How does an antibody grip a surface where positive and negative charges sit side by side, broken up by small hydrophobic patches? That is the problem posed by this site on a PemK/MazF family toxin from a type II toxin-antitoxin system of Micrococcales. All structures and binding effects here are computed predictions, not laboratory observations.

Target sequence: MRAVPNNVAENGDVYRVHRDATLDGDDTKTSRPVVCVSMSPHDPVAWKGLPRITTTSMPGDLPSPATPDMPFTRDGHWTLRFLRAVRKDLTGDPALCSFLGTLSEPAKTEALKYYRGRNGTAAG

Starting antibody Fv: VH: EVQLEESGPELVRPGTSVKISCKASGYTFIDNDIGWVKQRPGHGFEWIGDIDPDNGLTTNNEKFRGKAILTADTSSSTAYMQLSSLTSEDSAVYFCARINNKDDAMDYWGQGTSVTVSS VL: DIVLTQAAFSNPVTLGASASISCRSSKSLLNYKGKNYLYWYLQKPGQSPQLLIYQASNRASGAPDRFSGSGSGTDFTLRISRVEAEDVGVYYCAQDFRLPQTFGGGTKLEIK

Folding the sequences together gives this model.
Amino acid sequence: MRAVPNNVAENGDVYRVHRDATLDGDDTKTSRPVVCVSMSPHDPVAWKGLPRITTTSMPGDLPSPATPDMPFTRDGHWTLRFLRAVRKDLTGDPALCSFLGTLSEPAKTEALKYYRGRNGTAAG
Amino acid sequence: EVQLEESGPELVRPGTSVKISCKASGYTFIDNDIGWVKQRPGHGFEWIGDIDPDNGLTTNNEKFRGKAILTADTSSSTAYMQLSSLTSEDSAVYFCARINNKDDAMDYWGQGTSVTVSS
Amino acid sequence: DIVLTQAAFSNPVTLGASASISCRSSKSLLNYKGKNYLYWYLQKPGQSPQLLIYQASNRASGAPDRFSGSGSGTDFTLRISRVEAEDVGVYYCAQDFRLPQTFGGGTKLEIK
């Protein structure tokens, strides 16, 4: 794993997030990679992130190929379909969240635009 | 039925490496993490780490940093643990176990792989 | 690291009697959602461990209904009603609340 992450997620940061660190609850996996796309002071409880899935892609999903600089061994994609609300106060708990790195450009900007461009179809 | 089948016993020399396999069947391999545990007489169980086969991410016990490397091959539904720079302290039985994706328990275990490091 | 303390041996029990095995954690295992990250496993002689209880009190699907778990926070108990000969083995508690995950030292159940 990379160096110990800071305790505050920033937009573009990717975490491995255990289901118990989320407000969303139901998940068919123990944990998933999640990229932070909205760290807002207006939400004191949680930041919003796109989960990474490796199964069937849907139109509009943002590609996330496996690369040497990110620890993923299989291609996947970031999706708005299951937007995550991750507890800010649990992001620093290594039993629940671990920092994986920050998306490089242009992927970081693309992820943020993807989130912002959802035209009122944003997941709750 | 869920089954985890580990590779056979290993008798190896100090300073070498060994790679233990854990072949999963009876469920969808990428749905569950696989954990690895060491058992020595008089030392009980020690957790080594977990791997998520879906993406290759691991959670590791710092005690085993540099000693154990966890990987997974989704095409063969097999998890692997490589132990390096072997010493007599590495002589043990090593278990793989499936981690339940609802409650995080180790709900199914392999039969164990005995590793004996002889001088 | 969280230390889980178990006595190495239970008092020997007669067949059909009840037994209790204790596990004490050096730190609370209760999370903010009310889950205790405490698990019980049995390793019978010559066998792999098998899950008996998850999250302190929930019986695993393969565990006989004479096994029950109780406790919260730092003190946990596994109870075995009507002990049978096949219950002989070593009982371990384990936690995954904090890294690294840890196991208790195990309690050997003996039949007299």

Numbering is sequential along each chain, and binder residues are marked VH or VL. Each step is compared with the parent, the best design so far.

What happens with VL L99V, in CDR-L3?

Result: Predicted binding is far weaker. The parent's leucine rests against target P94 and A95, and the variant cannot be placed reliably on the target. Valine is shorter and branches closer to the backbone, so it may fail to reach this loop.

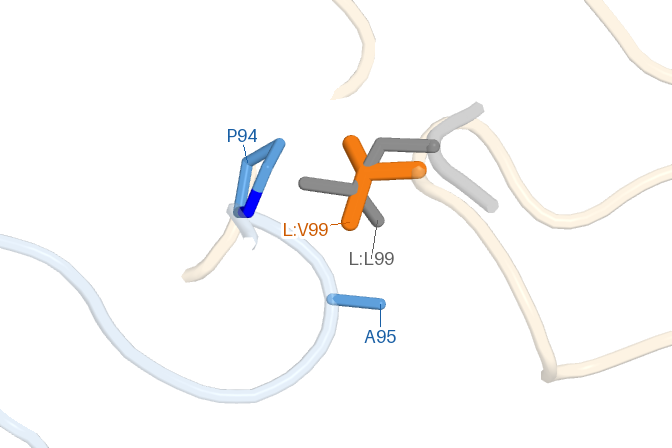
VL L99V beside target P94 and A95, with the old side chain gray, the new one orange and target residues blue. Here and below, any dashes link polar atoms that lie close in one sampled model; the text counts only contacts that most of the models share.

How does VL Y32E, in CDR-L1, fare?

Result: It is predicted to be severely damaging. The tyrosine hydrogen-bonds to the backbone of target D20 and lies against target R87 and L90. With glutamate, no convincing complex emerges, plausibly because the ring's packing surface is gone and a negative charge arrives near an aspartate.

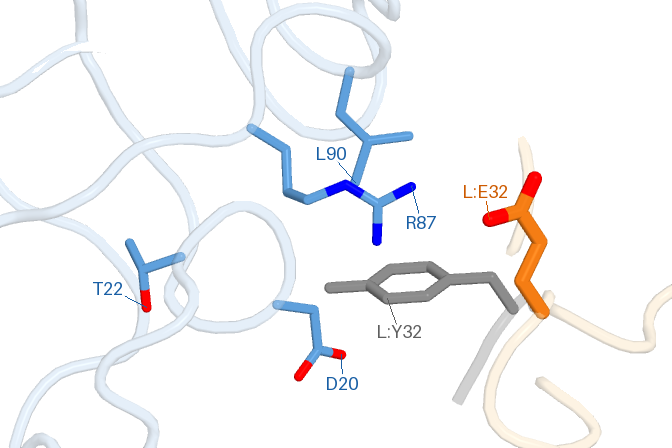
VL Y32E, overlaid on the parent's pose, with target D20, T22, R87 and L90.

What about VH I30T in CDR-H1, VH L57R and T58R in CDR-H2, and VL Y37L in CDR-L1?

Result: The variant is a much poorer predicted binder, with no dependable pose. In the parent, VH L57 nestles among target R16, P71, F72 and L100, while VH T58 grazes that same arginine, so new positive charges here could be repelled. VL Y37L also removes a hydrogen bond to target D20, whereas VH I30 bonds to target K29 through its backbone, as threonine might too. The blame cannot be assigned to one substitution.

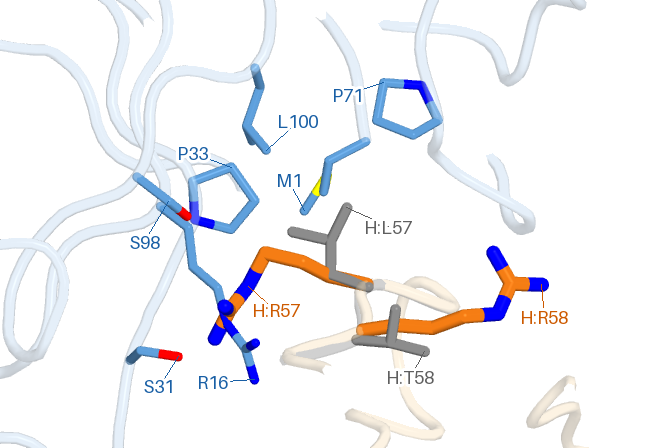
VH L57R and T58R, overlaid on the parent's pose, near target R16, P33, P71 and L100.

What follows from VH I34M, N55L, N101K and D104H, spread across the VH CDRs?

Result: Predicted affinity is far lower, and the binding geometry is uncertain. Histidine probably forfeits the salt bridge from VH D104 to target R19, while lysine at VH 101 adds positive charge near target R19 and K29. Replacing VH N55 may disturb its backbone bonding with target T73. VH I34 has no lasting contact, and the individual effects remain unresolved.

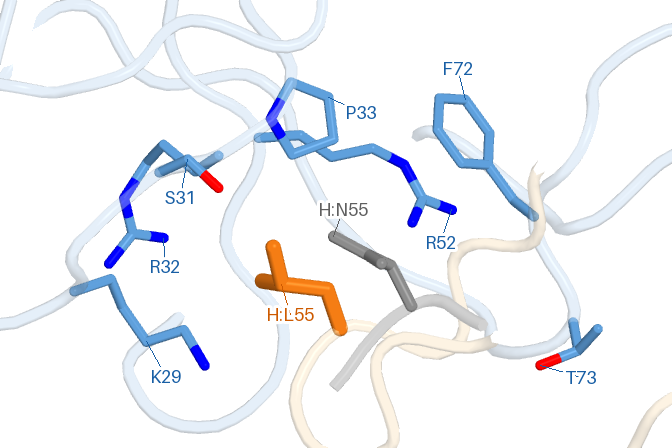
VH N55L among target residues including K29, R52, F72 and T73.

What does VL Y37R, in CDR-L1, do?

Result: Predicted binding is stronger, and this variant becomes the parent. The tyrosine's hydrogen bond to target D20 gives way to a salt bridge, and VL Y32 now also packs against that aspartate. A charged partner seems to suit the carboxylate better than a neutral hydroxyl does.

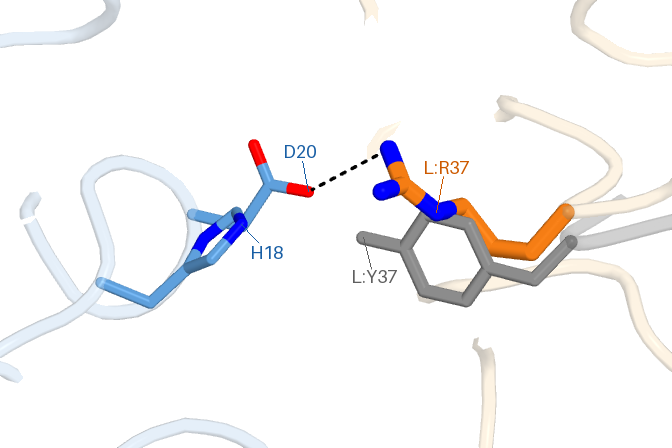
VL Y37R with target H18 and D20.

How does the design respond to VH A105G, in CDR-H3?

Result: The substitution is predicted to be tolerated, with essentially no change, and the parent stays. Neither alanine nor glycine holds a contact with the target. Nearby VH N101 stops packing against target K29, at no evident cost.

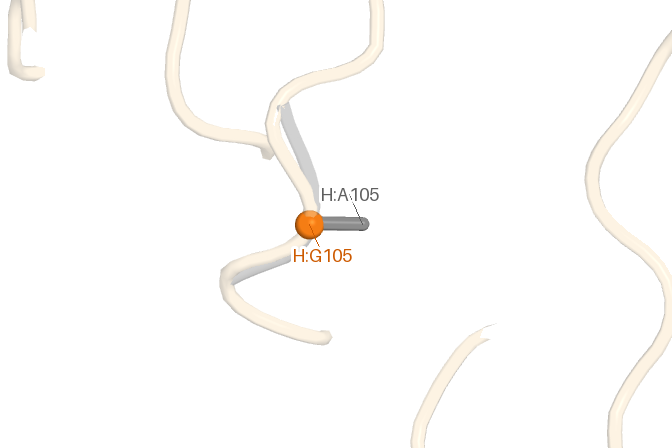
VH A105G, with no target residue near enough to draw.

What is the effect of VH P53Y, in CDR-H2?

Result: The predicted effect is strongly negative, and no reliable pose is found. The proline only brushes target R74, so direct contacts do not explain this. It may instead shape the loop that presents VH D52 and D54 for salt bridges with target K29 and R74.

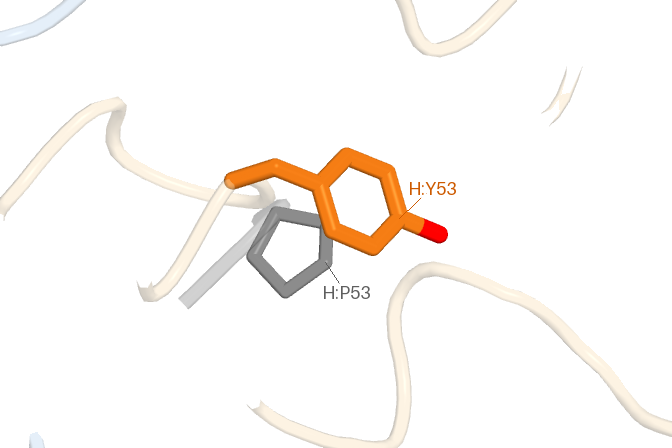
VH P53Y, with no target residue within drawing range.

Where do VH G56S in CDR-H2, VH N101H in CDR-H3, and VL F97W and R98K in CDR-L3 lead?

Result: Predicted affinity is lower. Locally, much is preserved: serine still bonds to target T73, lysine keeps the salt bridge to target D93, and tryptophan, like phenylalanine, only skims target A95. Histidine shifts a hydrogen bond from the backbone of target T28 to that of D27.

Elsewhere, VH N55 loses its backbone-to-backbone bond with target T73, VH L57 leaves target F72, and VL Y32 loses its bond to target D20 while gaining contact with target L96. VL R37 also comes near the like-charged target R19. The combination may unsettle the wider fit.

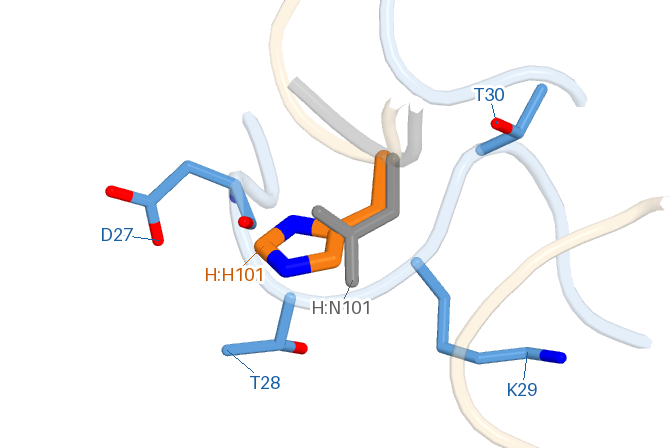
VH N101H alongside target D27, T28, K29 and T30.

What comes of VH L57I in CDR-H2 and VH D104H in CDR-H3, with VL Y32S and K33R in CDR-L1?

Result: Predicted binding is much weaker, with no trustworthy placement. The step removes both the ring lying on target R87 and L90 and the carboxylate paired with target R19. Those losses look more serious than reshaping VH L57 or exchanging the basic residue beside target D20 and T22, though no substitution is isolated here.

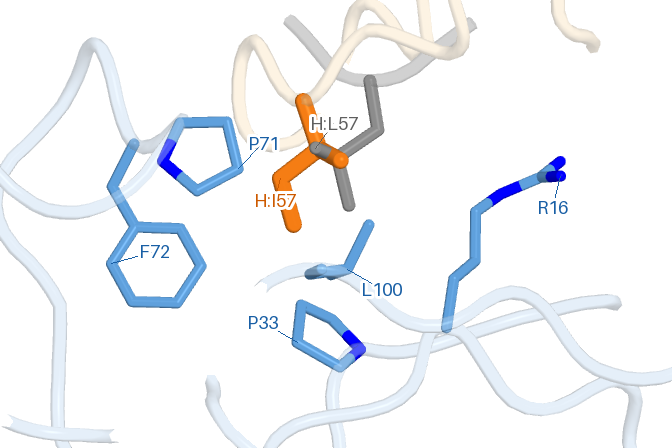
VH L57I with target R16, P33, P71, F72 and L100.

How does VL R37K, in CDR-L1, compare?

Result: Predicted affinity is about the same, and arginine is retained. Lysine also forms the salt bridge to target D20, although VH D104 now sits near that like-charged aspartate. Since either base serves, positive charge appears to matter more than its exact shape.

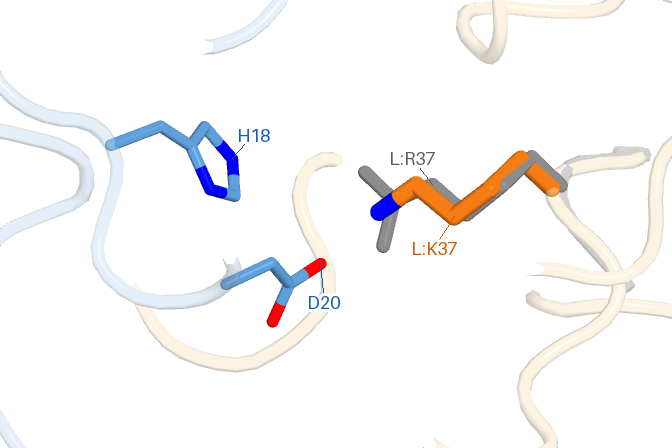
VL R37K with target H18 and D20.

What happens when VH D52Y in CDR-H2 and VH K102E in CDR-H3 join VL N31H and K33Q in CDR-L1?

Result: Together they are predicted to be highly damaging, leaving the complex ill defined. In the parent, VH D52 pairs with target K29, the VH K102 backbone bonds to target R19, VL N31 bonds to target D20, and VL K33 touches target D20 and T22. Losing the salt bridge or disturbing the CDR-L1 network could each contribute.

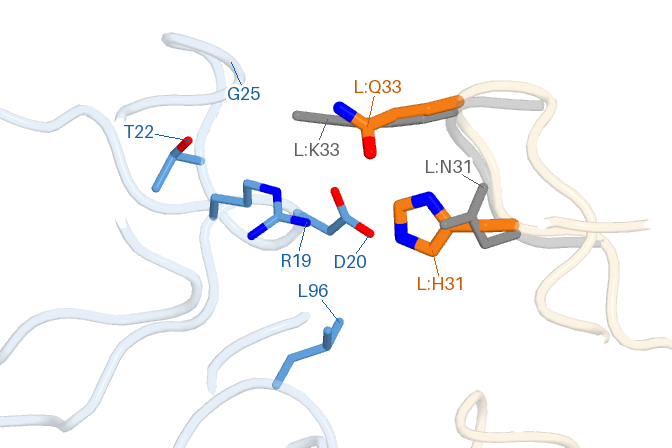
VL K33Q and N31H, overlaid on the parent's pose, near target R19, D20 and T22.

And VL Y32K, in CDR-L1?

Result: This is a poorer predicted binder. Lysine still reaches target L90, but gives up the tyrosine's packing against target D20 and R87 and its hydrogen bond to the target backbone. Since glutamate also fares badly, the position probably calls for a broad ring more than for either charge.

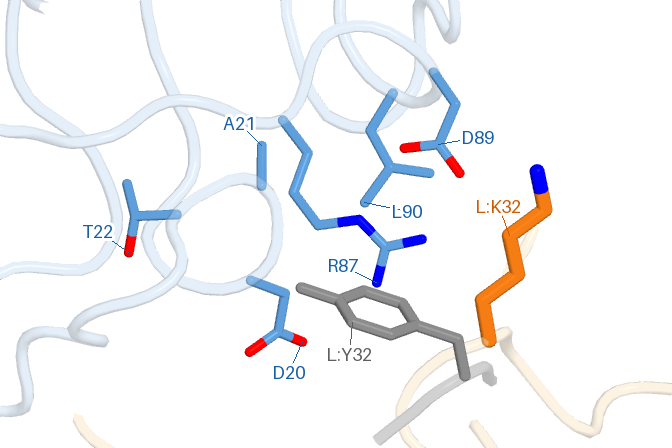
VL Y32K among target residues including D20, R87 and L90.

What do VH N101G in CDR-H3, VL Y32W in CDR-L1, and VL R98G and L99M in CDR-L3 do together?

Result: The set is predicted to be advantageous, and all four substitutions pass into the new parent. Tryptophan keeps the tyrosine's contacts and extends onto target T22 and L23. Methionine preserves the packing against target P94 and A95, consistent with a need for reach there.

Glycine at VH 101 retains the backbone bond to target R19 but gives up target T28 and K29, and VL R98G loses the salt bridge to target D93. Elsewhere, VH L57 gains target P33, VL K33 bonds to the backbone of target R19, and VH T58 loses a backbone bond to target R16. The larger ring is a plausible contributor, but the credit belongs to the set.

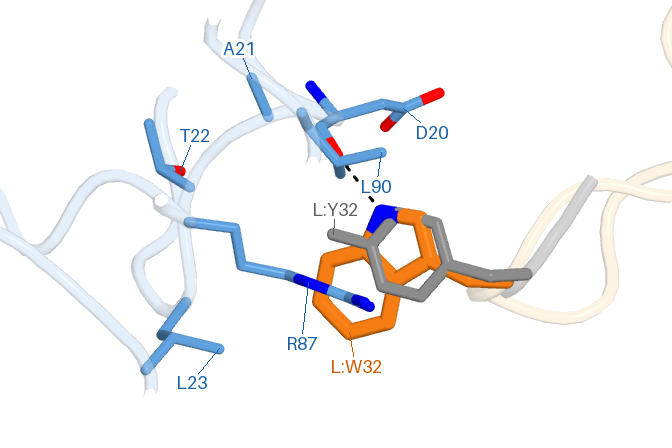
VL Y32W with target D20, A21, T22, L23, R87 and L90.

How do VH D52N and P53N in CDR-H2, VH N100G in CDR-H3, and VL K33M in CDR-L1 fare?

Result: Predicted affinity is far lower, and no credible pose remains. Asparagine cannot keep the salt bridge from VH D52 to target K29. Methionine lacks the amino group of VL K33, a residue that pairs with target D20 and bonds to the backbone of target R19 and T22. VH P53 and N100 scarcely meet the target, but replacing them could loosen their loops. Any of these may be responsible.

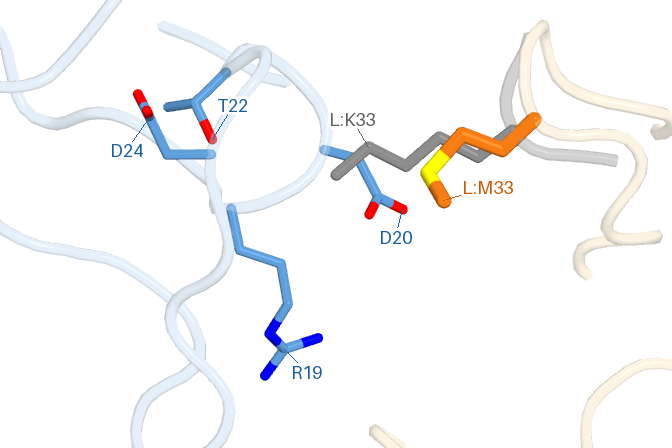
VL K33M, overlaid on the parent's pose, with target R19, D20, T22 and D24.

The best design overall carries VH N101G and VL Y32W, Y37R, R98G and L99M. It is a far better predicted binder than the start, with a confidently modelled interface.

Final sequence: VH: EVQLEESGPELVRPGTSVKISCKASGYTFIDNDIGWVKQRPGHGFEWIGDIDPDNGLTTNNEKFRGKAILTADTSSSTAYMQLSSLTSEDSAVYFCARINGKDDAMDYWGQGTSVTVSS VL: DIVLTQAAFSNPVTLGASASISCRSSKSLLNWKGKNRLYWYLQKPGQSPQLLIYQASNRASGAPDRFSGSGSGTDFTLRISRVEAEDVGVYYCAQDFGMPQTFGGGTKLEIK

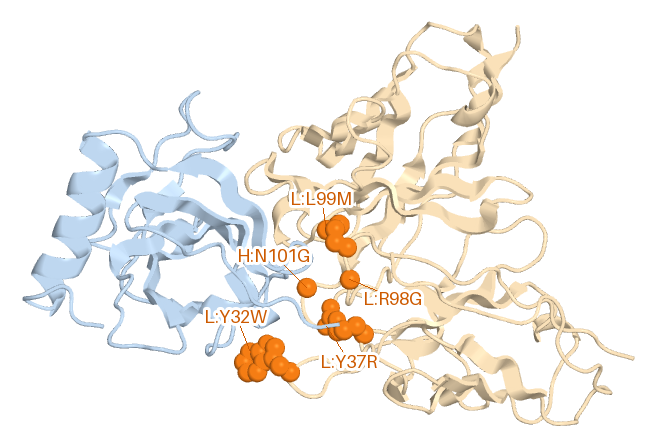
The whole final complex, with the target pale blue, the binder pale orange and side chains that differ from the start as orange spheres.

What, then, does this target want? In VL, the predictions favor a large aromatic at position 32, arginine or lysine at 37 facing target D20, and a long hydrophobic side chain at 99 against target P94 and A95. VL N31 and K33 complete the polar network around target D20.

In VH, the favored design sets aspartates 33, 50, 52, 54 and 104 against target R16, R19, K29 and R74, with VH L57 on the hydrophobic patch. These preferences rest on modelled contacts and, in some cases, combined substitutions, so they are less certain. The predictions argue most directly against a charge at VL 32, valine at VL 99 and tyrosine in place of VH P53, and more tentatively against removing acids or adding bases where VH meets the target's positive charges.